Researcher: The target is a DUF6285 domain-containing protein from Azospirillaceae, possibly just one domain of it: MTPELPDAGNLLETALNSLRTDLLPYLPDHARYTGLMVANALSIALRDLRAEPARAEMEAAMTRLIGRNDATTLCRAIQAGRFDAPDHDSALRLNLLLITKARLSINNPKALG

The starting design is a 69-residue minibinder: DEEELKEEARPFFEALLPDEEDEESEEAAREVFEEIYEQLDAEGMTISQILRKIMSHPKMQAVLYPDEQ

In silico complex, binder last:
Amino acid sequence: MTPELPDAGNLLETALNSLRTDLLPYLPDHARYTGLMVANALSIALRDLRAEPARAEMEAAMTRLIGRNDATTLCRAIQAGRFDAPDHDSALRLNLLLITKARLSINNPKALG
Amino acid sequence: DEEELKEEARPFFEALLPDEEDEESEEAAREVFEEIYEQLDAEGMTISQILRKIMSHPKMQAVLYPDEQ
């Protein structure tokens, strides 16, 4: 297997970190606003790009549980007792935690540390 | 104890809430979760059983699926 090339998110993160750490503190006053605008644009793009994998993980977890990405169907299955058996209970817990973790990474990525 | 088990169950309940686009419904559901859990004898129950009891409760059904009432 060949090593994976840097993806767009890693490149954006590296650029944003370099800009904030190595460039912004040393910009002359007349360039400061532009530098901040660039940093903001990179931050927005990075957040949008990375939200897509988190949503995909949520969809995958839901699909593993009930074969489709539909929270209402999952709730109905829980109400019907379909996850009461220990093997099914374990799968439910694992995938629900993955869903909650993915939501946190979208809404508050710094909280994950 | 009961408070530890409730806090263990909470993230699993949070995963079942509808999309974040209706924050008012989510907060109502969280309040109902607290109310139902207070009445629930959860000792010895698995997470699946706790979720089943909470999600089947008529108050929770009314909050999450008002069009089906």
């Amino acid at each position: 297997m060949t090593p994976e090339l840097p993806d767009a998110g890693n490149l954006l993160e590296t650029a944003l970190n370099s800009l904030r750490t190595d460039l912004l503190p040393y910009l002359p006053d007349h360039a400061r606003y532009t530098g901040l605008m660039v940093a903001n644009a990179l931050s927005i793009a990075l957040r949008d790009l990375r939200a897509e994998p988190a949503r995909a993980e949520m969809e995958a977890a839901m699909t593993r549980l009930i074969g489709r990405n539909d929270a209402t169907t999952l709730c109905r299955a829980i109400q019907a007792g379909r996850f009461d058996a220990p093997d099914h209970d374990s799968a439910l817990r694992l995938n629900l935690l993955l869903i909650t973790k993915a939501r946190l990474s979208i809404n508050n990525p710094k909280a994950l540390g | 104890d009961e408070e530890e088990l409730k806090e263990e169950a909470r993230p699993f309940f949070e995963a079942l809430l509808p999309d974040e686009e209706d924050e008012e419904s989510e907060e109502a559901a969280r309040e109902v979760f607290e109310e139902i859990y207070e009445q629930l004898d959860a000792e010895g129950m698995t997470i699946s059983q706790i979720l089943r009891k909470i999600m089947s409760h008529p108050k929770m059904q009314a909050v999450l699926y008002p069009d089906e009432q």

Where do they meet?

Modeller: On a mostly helical surface. The binder's first helix lies against target Leu74, Cys75, Ile78, Leu96 and Leu97, between Arg93 and Arg103. Its third helix meets Gln79, Phe83, Asp84 and Asp89, and its C-terminal end reaches Arg76. All structures and binding effects here are computed estimates, untested by experiment. Each mutant is compared with the parent, the best design so far.

Researcher: True or false: swapping binder phenylalanine 12 to isoleucine and glutamine 61 to glutamate would outperform the starting design.

Modeller: True, it is predicted to, and it becomes the parent. Ile12, in the first helix, keeps phenylalanine's packing against target Arg93, Leu96 and Leu97. Glu61, in the fourth, puts a negative charge near Arg76 but loses glutamine's hydrogen bond to it. Binder Thr46 and Ile47 gain hydrogen bonds to Asp89. Neither swap can be credited alone.

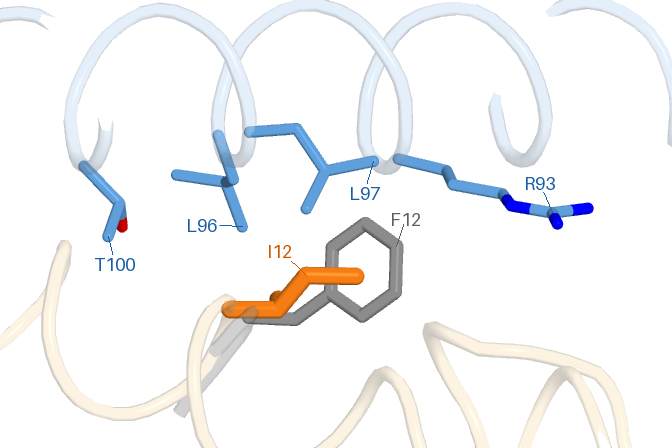
Phenylalanine 12 to isoleucine, with the old side chain gray, the new one orange, and target Arg93, Leu96, Leu97 and Thr100 blue. The close-ups each come from a single predicted structure, whose polar contacts are dashed; the text counts only contacts that most of the models share.

Researcher: Weaker or stronger: the binder with tyrosine 65 to phenylalanine?

Modeller: Weaker, by prediction. In the binder's tail, either ring rests on target Thr72, Cys75, Arg76 and Gln79, but only tyrosine has a hydroxyl and hydrogen bonds to Gln79. Losing that bond probably matters, though the first helix also sheds some packing.

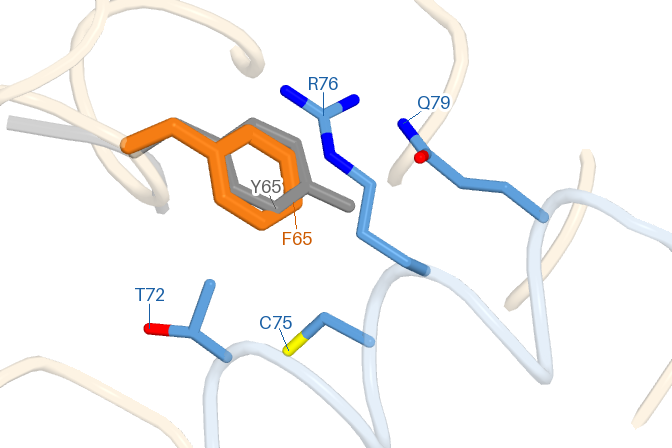
Tyrosine 65 to phenylalanine, beside target Thr72, Cys75, Arg76 and Gln79.

Researcher: Claim: isoleucine 12 to phenylalanine, leucine 17 to alanine and methionine 55 to tyrosine make a better binder. Agree or disagree?

Modeller: Disagree; modelled binding is worse. Phe12 misses target Arg93, and Ala17, in the loop after the first helix, loses the backbone hydrogen bond to Arg103. In the third helix, Tyr55 gains a backbone bond to Gln79 but gives up methionine's packing on Ile78 and Gln79. Any of these could contribute.

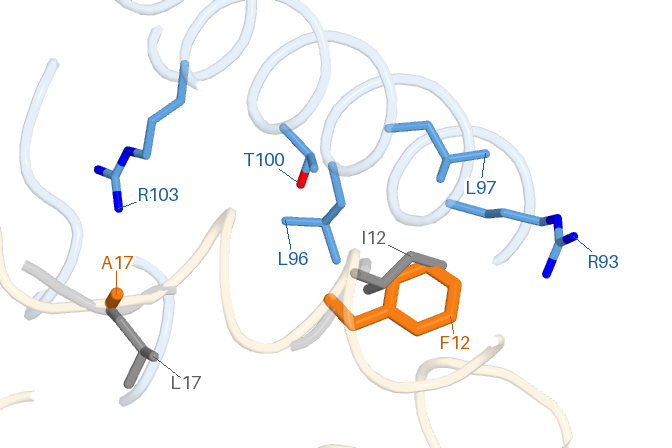
Isoleucine 12 to phenylalanine and leucine 17 to alanine, with target Arg93, Leu96, Leu97 and Arg103.

Researcher: How does leucine 16 to tryptophan alter the interaction?

Modeller: The predicted interaction is diminished. Leu16, in the first helix, nestles among target Leu74, Cys75, Ile78 and Leu96. Tryptophan reaches only Ala71 and Cys75, and neighboring binder residues lose packing, suggesting the ring is too large for this hydrophobic patch.

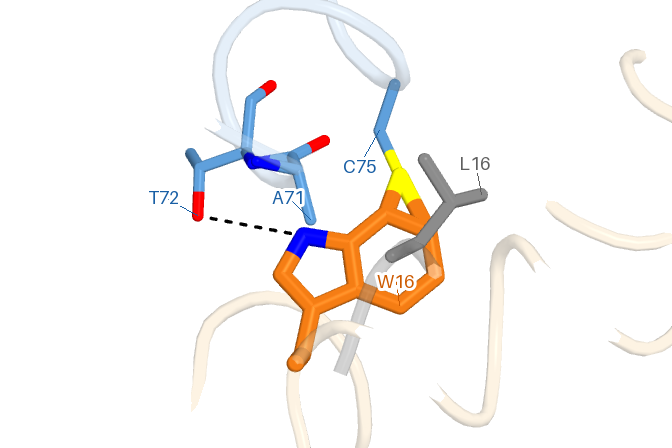
Leucine 16 to tryptophan near target Ala71, Thr72 and Cys75, with the old binder laid onto the new pose.

Researcher: What do leucine 17 to aspartate and arginine 52 to asparagine do to the strength of the complex?

Modeller: They weaken it greatly in the prediction, leaving no reliable placement for the binder. In the parent, Leu17's backbone bonds to target Arg103, while Arg52, in the third helix, bonds to Ile78's backbone and forms a salt bridge with Asp84. Short, neutral asparagine cannot make that bridge, but either swap could be responsible.

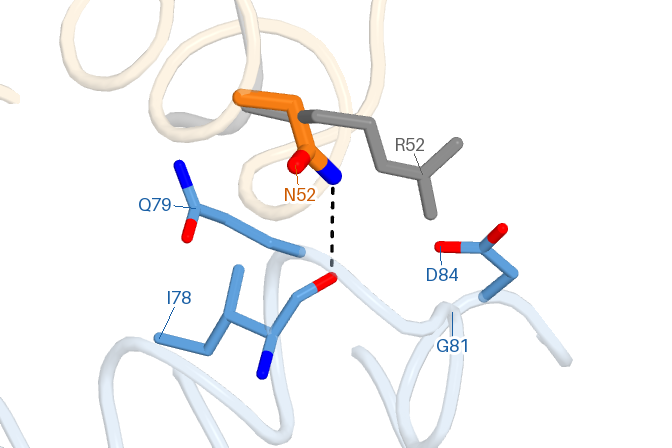
Arginine 52 to asparagine, with target Ile78, Gln79, Gly81 and Asp84.

Researcher: Does serine 56 to asparagine impair binding?

Modeller: No, it improves predicted binding, and this mutant becomes the parent. Ser56, in the third helix, has no lasting contact with the target. Asparagine packs against Gln79 and hydrogen bonds to both its backbone and side chain. The longer reach and the amide's donor and acceptor likely explain the gain.

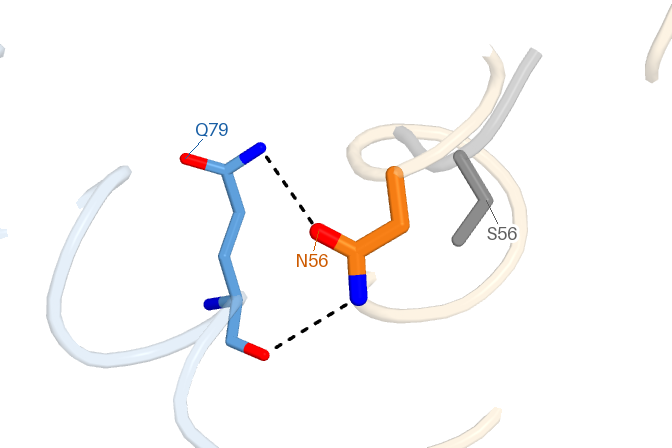
Serine 56 to asparagine, beside target Gln79.

Researcher: True or false: leucine 17 to asparagine with leucine 64 to tyrosine would outperform the parent.

Modeller: False, it is expected to fall far short. The parent's Leu17 backbone bonds to target Arg103, and Leu64, in the fourth helix, only grazes Cys75. The mutant's position on the target is too uncertain for contacts to explain the loss.

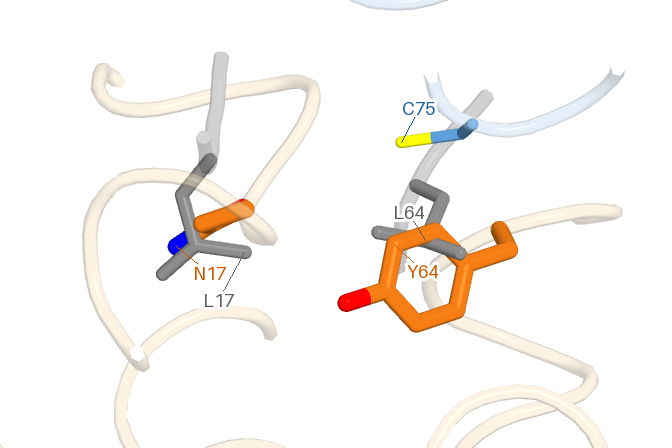
Leucine 17 to asparagine and leucine 64 to tyrosine, with target Cys75.

Researcher: Weaker or stronger: isoleucine 47 to tyrosine with serine 48 to arginine?

Modeller: Much weaker as modelled, with no dependable binding arrangement. At the start of the parent's third helix, Ile47 packs against target Arg93 and bonds through its backbone to Asp89, while Ser48 hydrogen bonds to Phe83's backbone, Asp84 and Asp89. Larger side chains may crowd this close fit, even with arginine's charge complementing the aspartates.

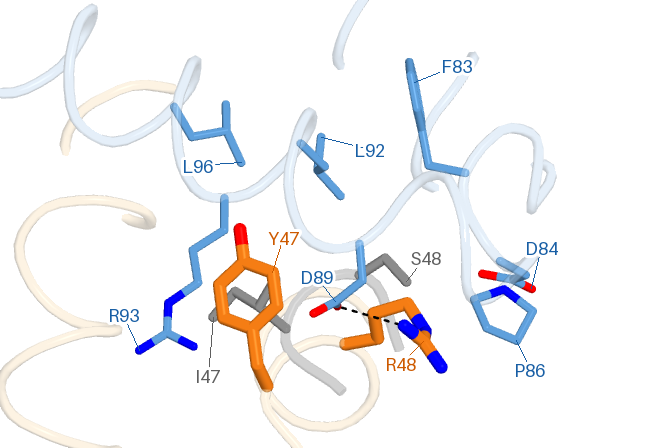
Isoleucine 47 to tyrosine and serine 48 to arginine, with target Phe83, Asp84, Asp89 and Arg93.

Researcher: Claim: isoleucine 47 to leucine with leucine 51 to glutamate beats the parent. Agree or disagree?

Modeller: Disagree; it is predicted to bind far worse. Leu47 keeps isoleucine's contacts and adds target Leu92. A turn along the helix, Glu51 loses leucine's packing on Ile78. A charge beside nonpolar Ile78 and Leu96 is the likelier problem, though it is not tested alone.

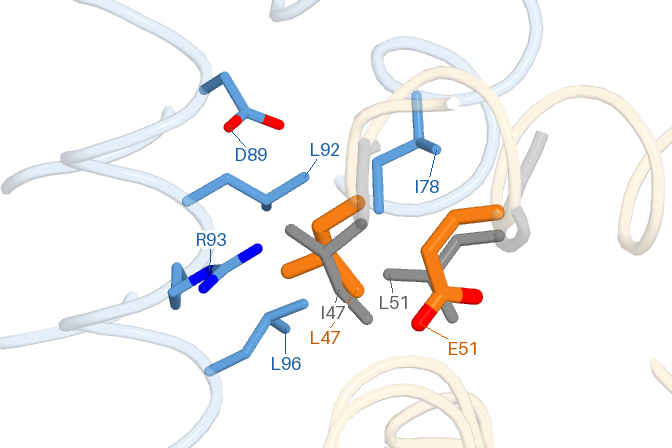
Isoleucine 47 to leucine and leucine 51 to glutamate, with target Ile78, Leu92, Arg93 and Leu96.

Researcher: How does isoleucine 47 to tryptophan alter the interaction?

Modeller: It is sharply diminished in the model. Tryptophan adds target Leu92 and Leu96 to the packing on Arg93, but the backbone bond to Asp89 disappears, as does binder Ala15's to Arg103. The bulky ring seems to gain local contact at the expense of the wider fit.

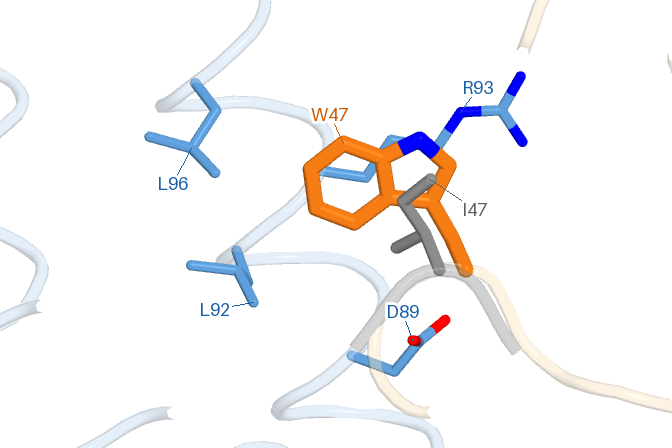
Isoleucine 47 to tryptophan, with target Asp89, Leu92, Arg93 and Leu96.

Researcher: What do proline 18 to asparagine and glutamate 61 to histidine do to the complex?

Modeller: They are predicted to weaken it greatly. Loop residue Pro18 only brushes target Arg103, and asparagine makes no stable contact. Glu61 forms a salt bridge with Arg76 in this parent; histidine loses it, and binder Tyr65 slips off Thr72 and Cys75. The missing charge may matter, as may a floppier loop without proline.

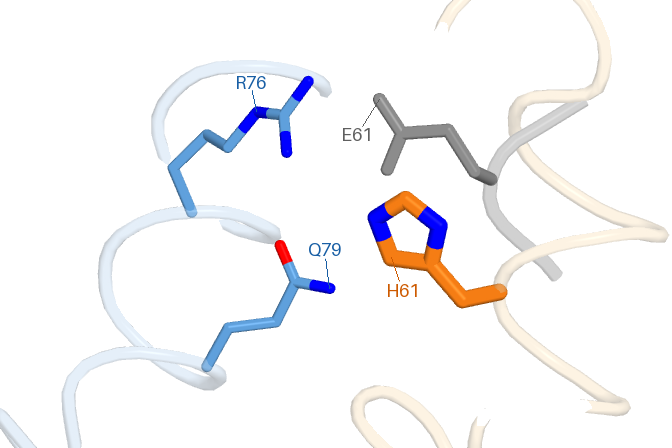
Glutamate 61 to histidine, with target Arg76 and Gln79.

Researcher: Do glutamate 8 to aspartate, isoleucine 12 to phenylalanine and methionine 55 to phenylalanine impair binding?

Modeller: No, computed binding improves, making this the parent. Asp8, in the first helix, keeps the salt bridge to target Arg93. Ile12 packs only against Leu96 in the outgoing parent, whereas Phe12 also covers Arg93 and Leu97. Phe55 retains methionine's contacts with Cys75, Ile78 and Gln79. Fuller hydrophobic packing may help, but no swap is isolated.

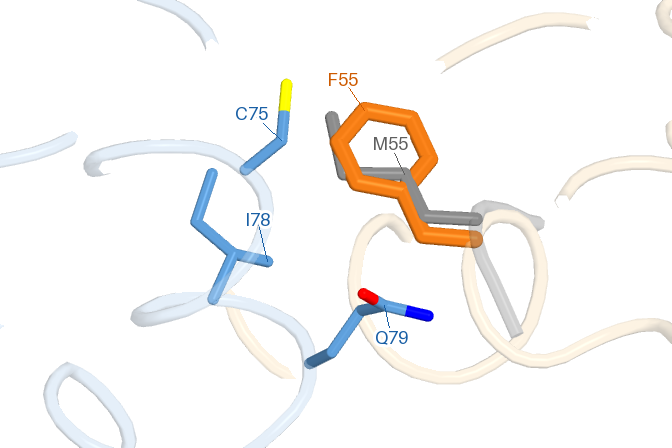
Methionine 55 to phenylalanine, with target Cys75, Ile78 and Gln79.

Researcher: True or false: isoleucine 47 to tryptophan would outperform this new parent.

Modeller: False, it is predicted to underperform. This time the contacts with target Asp89 and Arg93 survive, but binder Leu5 and Asp8 lose Arg93, and Ser48 loses Asp84. Despite some gains along the first helix, the ring again appears to disturb other contacts.

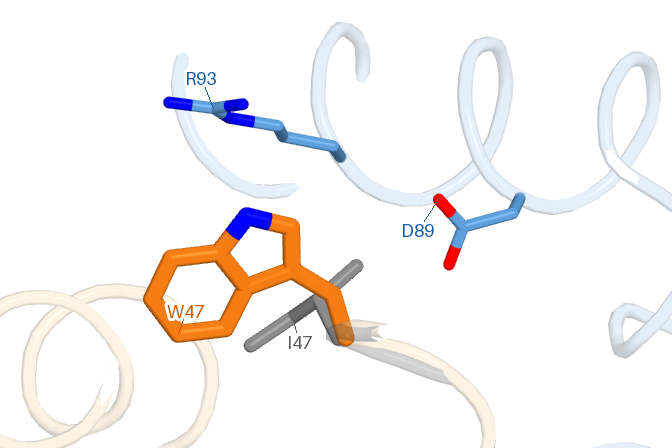
Isoleucine 47 to tryptophan, beside target Asp89 and Arg93.

Researcher: Weaker or stronger: alanine 15 to valine, alanine 28 to glutamate and isoleucine 47 to tryptophan?

Modeller: Far weaker, by prediction. Val15, in the first helix, adds packing on target Ile99 but loses the backbone bond to Arg103. Position 28, in the second helix, has no sustained target contact either way. Trp47 keeps isoleucine's contacts, while binder Ser48 again loses Asp84.

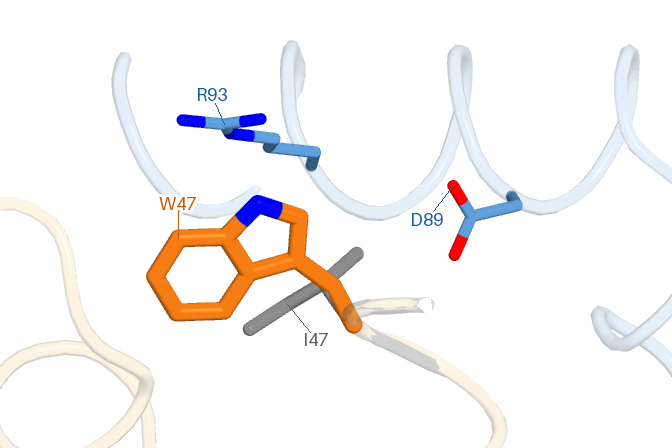
Isoleucine 47 to tryptophan, near target Asp89 and Arg93.

Researcher: Claim: just alanine 15 to valine with isoleucine 47 to tryptophan improves on the parent. Agree or disagree?

Modeller: Disagree; expected binding is far worse. Val15 touches target Ile99 and Arg103 but again lacks the backbone bond, and Trp47 loses its bond to Asp89. Tryptophan alone costs this parent less, so valine seems to add harm, perhaps because its branched side chain fits poorly at the helix end.

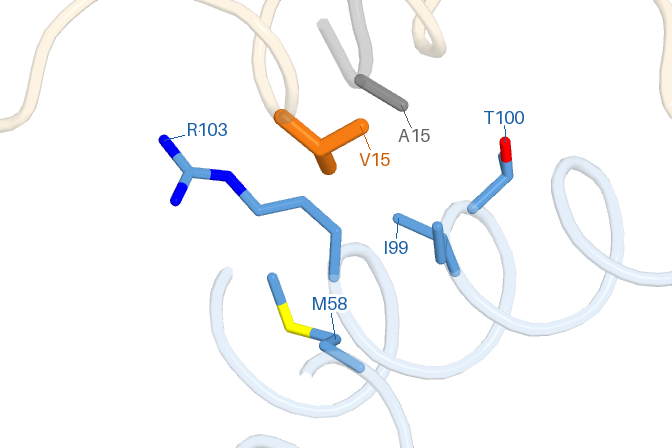
Alanine 15 to valine, with target Ile99, Thr100 and Arg103.

Researcher: How do proline 11 to leucine and isoleucine 47 to tryptophan alter the interaction?

Modeller: The modelled interaction is greatly diminished. Pro11 just skims target Thr100, while leucine reaches Leu104 and Leu112. Trp47 keeps isoleucine's contacts and adds Leu92, but binder Phe12 loses Arg93 and Leu97. The first helix appears to shift, and its new contacts do not compensate.

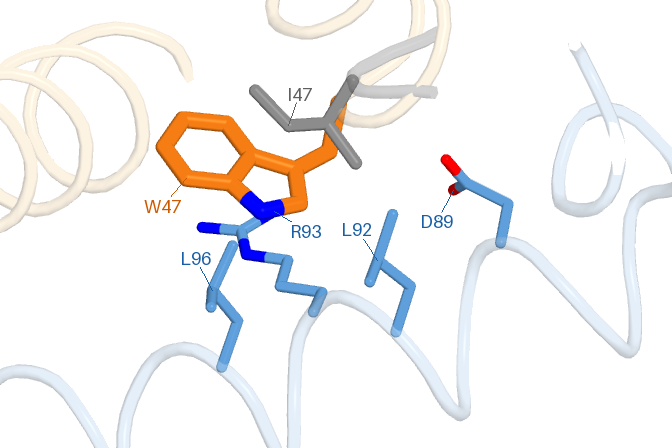
Isoleucine 47 to tryptophan, among target Asp89, Leu92, Arg93 and Leu96.

Researcher: What do isoleucine 47 to proline and glutamate 61 to phenylalanine do to the complex?

Modeller: They weaken it substantially in the prediction. Proline still packs against target Arg93 but has no backbone NH to donate to Asp89. Phe61 cannot form the Arg76 salt bridge and only brushes Gln79. Both losses plausibly contribute.

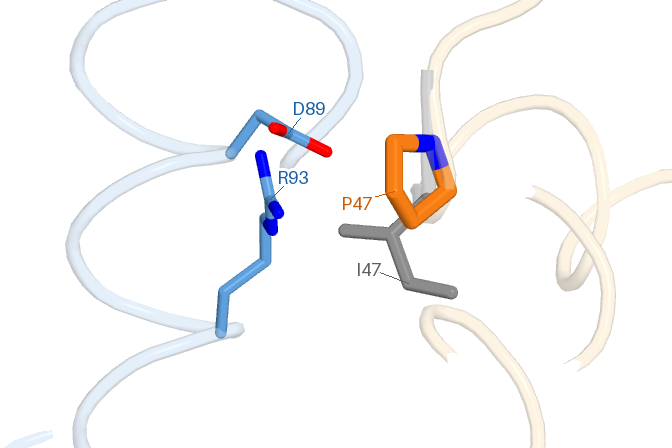
Isoleucine 47 to proline, with target Asp89 and Arg93.

Researcher: Do phenylalanine 12 to asparagine and glutamate 68 to glutamine impair binding?

Modeller: Yes, predicted binding is severely impaired. Small, polar Asn12 keeps only target Leu96, giving up Arg93 and Leu97. Neutral Gln68, in the tail, loses the salt bridge to Arg76, and binder Asp8 loses its bridge to Arg93. The swaps' shares cannot be separated.

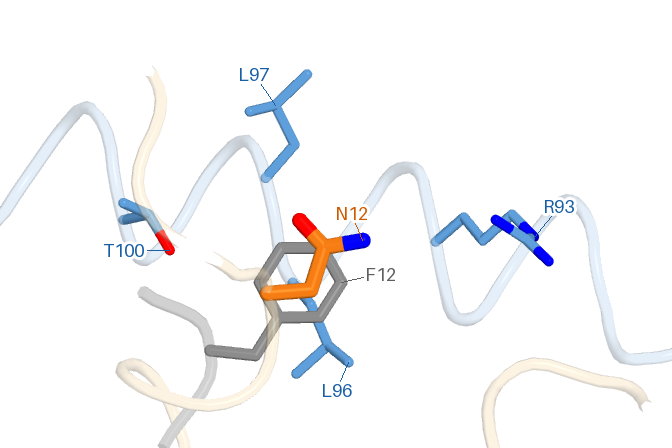
Phenylalanine 12 to asparagine, with target Arg93, Leu96, Leu97 and Thr100.

Researcher: Which design is best overall?

Modeller: The parent with Asp8, Phe55, Asn56 and Glu61, and its original Phe12 restored. It is predicted to bind far better than the start, with a confidently modelled interface: DEEELKEDARPFFEALLPDEEDEESEEAAREVFEEIYEQLDAEGMTISQILRKIFNHPKMEAVLYPDEQ

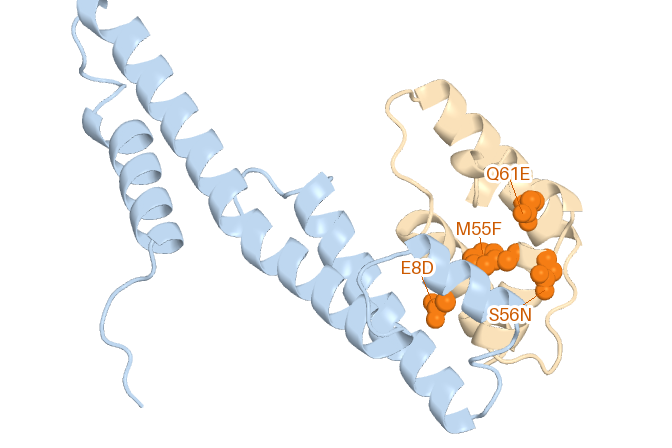
The final complex, with the target pale blue, the binder pale orange, and side chains that differ from the start as orange spheres.

Researcher: What does this target want from a binder?

Modeller: The predictions favor a nonpolar center: binder Phe12 against target Leu96 and Leu97, Leu16 against Leu74, Cys75 and Leu96, and Leu51 and Phe55 against Ile78. Around it, they favor matching charges, with Asp8 facing target Arg93, Asp19 facing Arg103, Glu61 and Glu68 facing Arg76, and Arg52 facing Asp84.

Binder Asn56 and Tyr65 supply hydrogen bonds to target Gln79, and both are supported by single swaps. Compact residues appear to suit the close backbone contacts, with binder Ile47 and Ser48 at Asp89, and Ala15 at Arg103.

The predictions disfavor tryptophan at binder positions 16 and 47, and removing Tyr65's hydroxyl. Less certainly, because the evidence comes from combined swaps, they argue against valine at 15, proline at 47, polar residues at 12, 17 or 51, and giving up the salt bridges.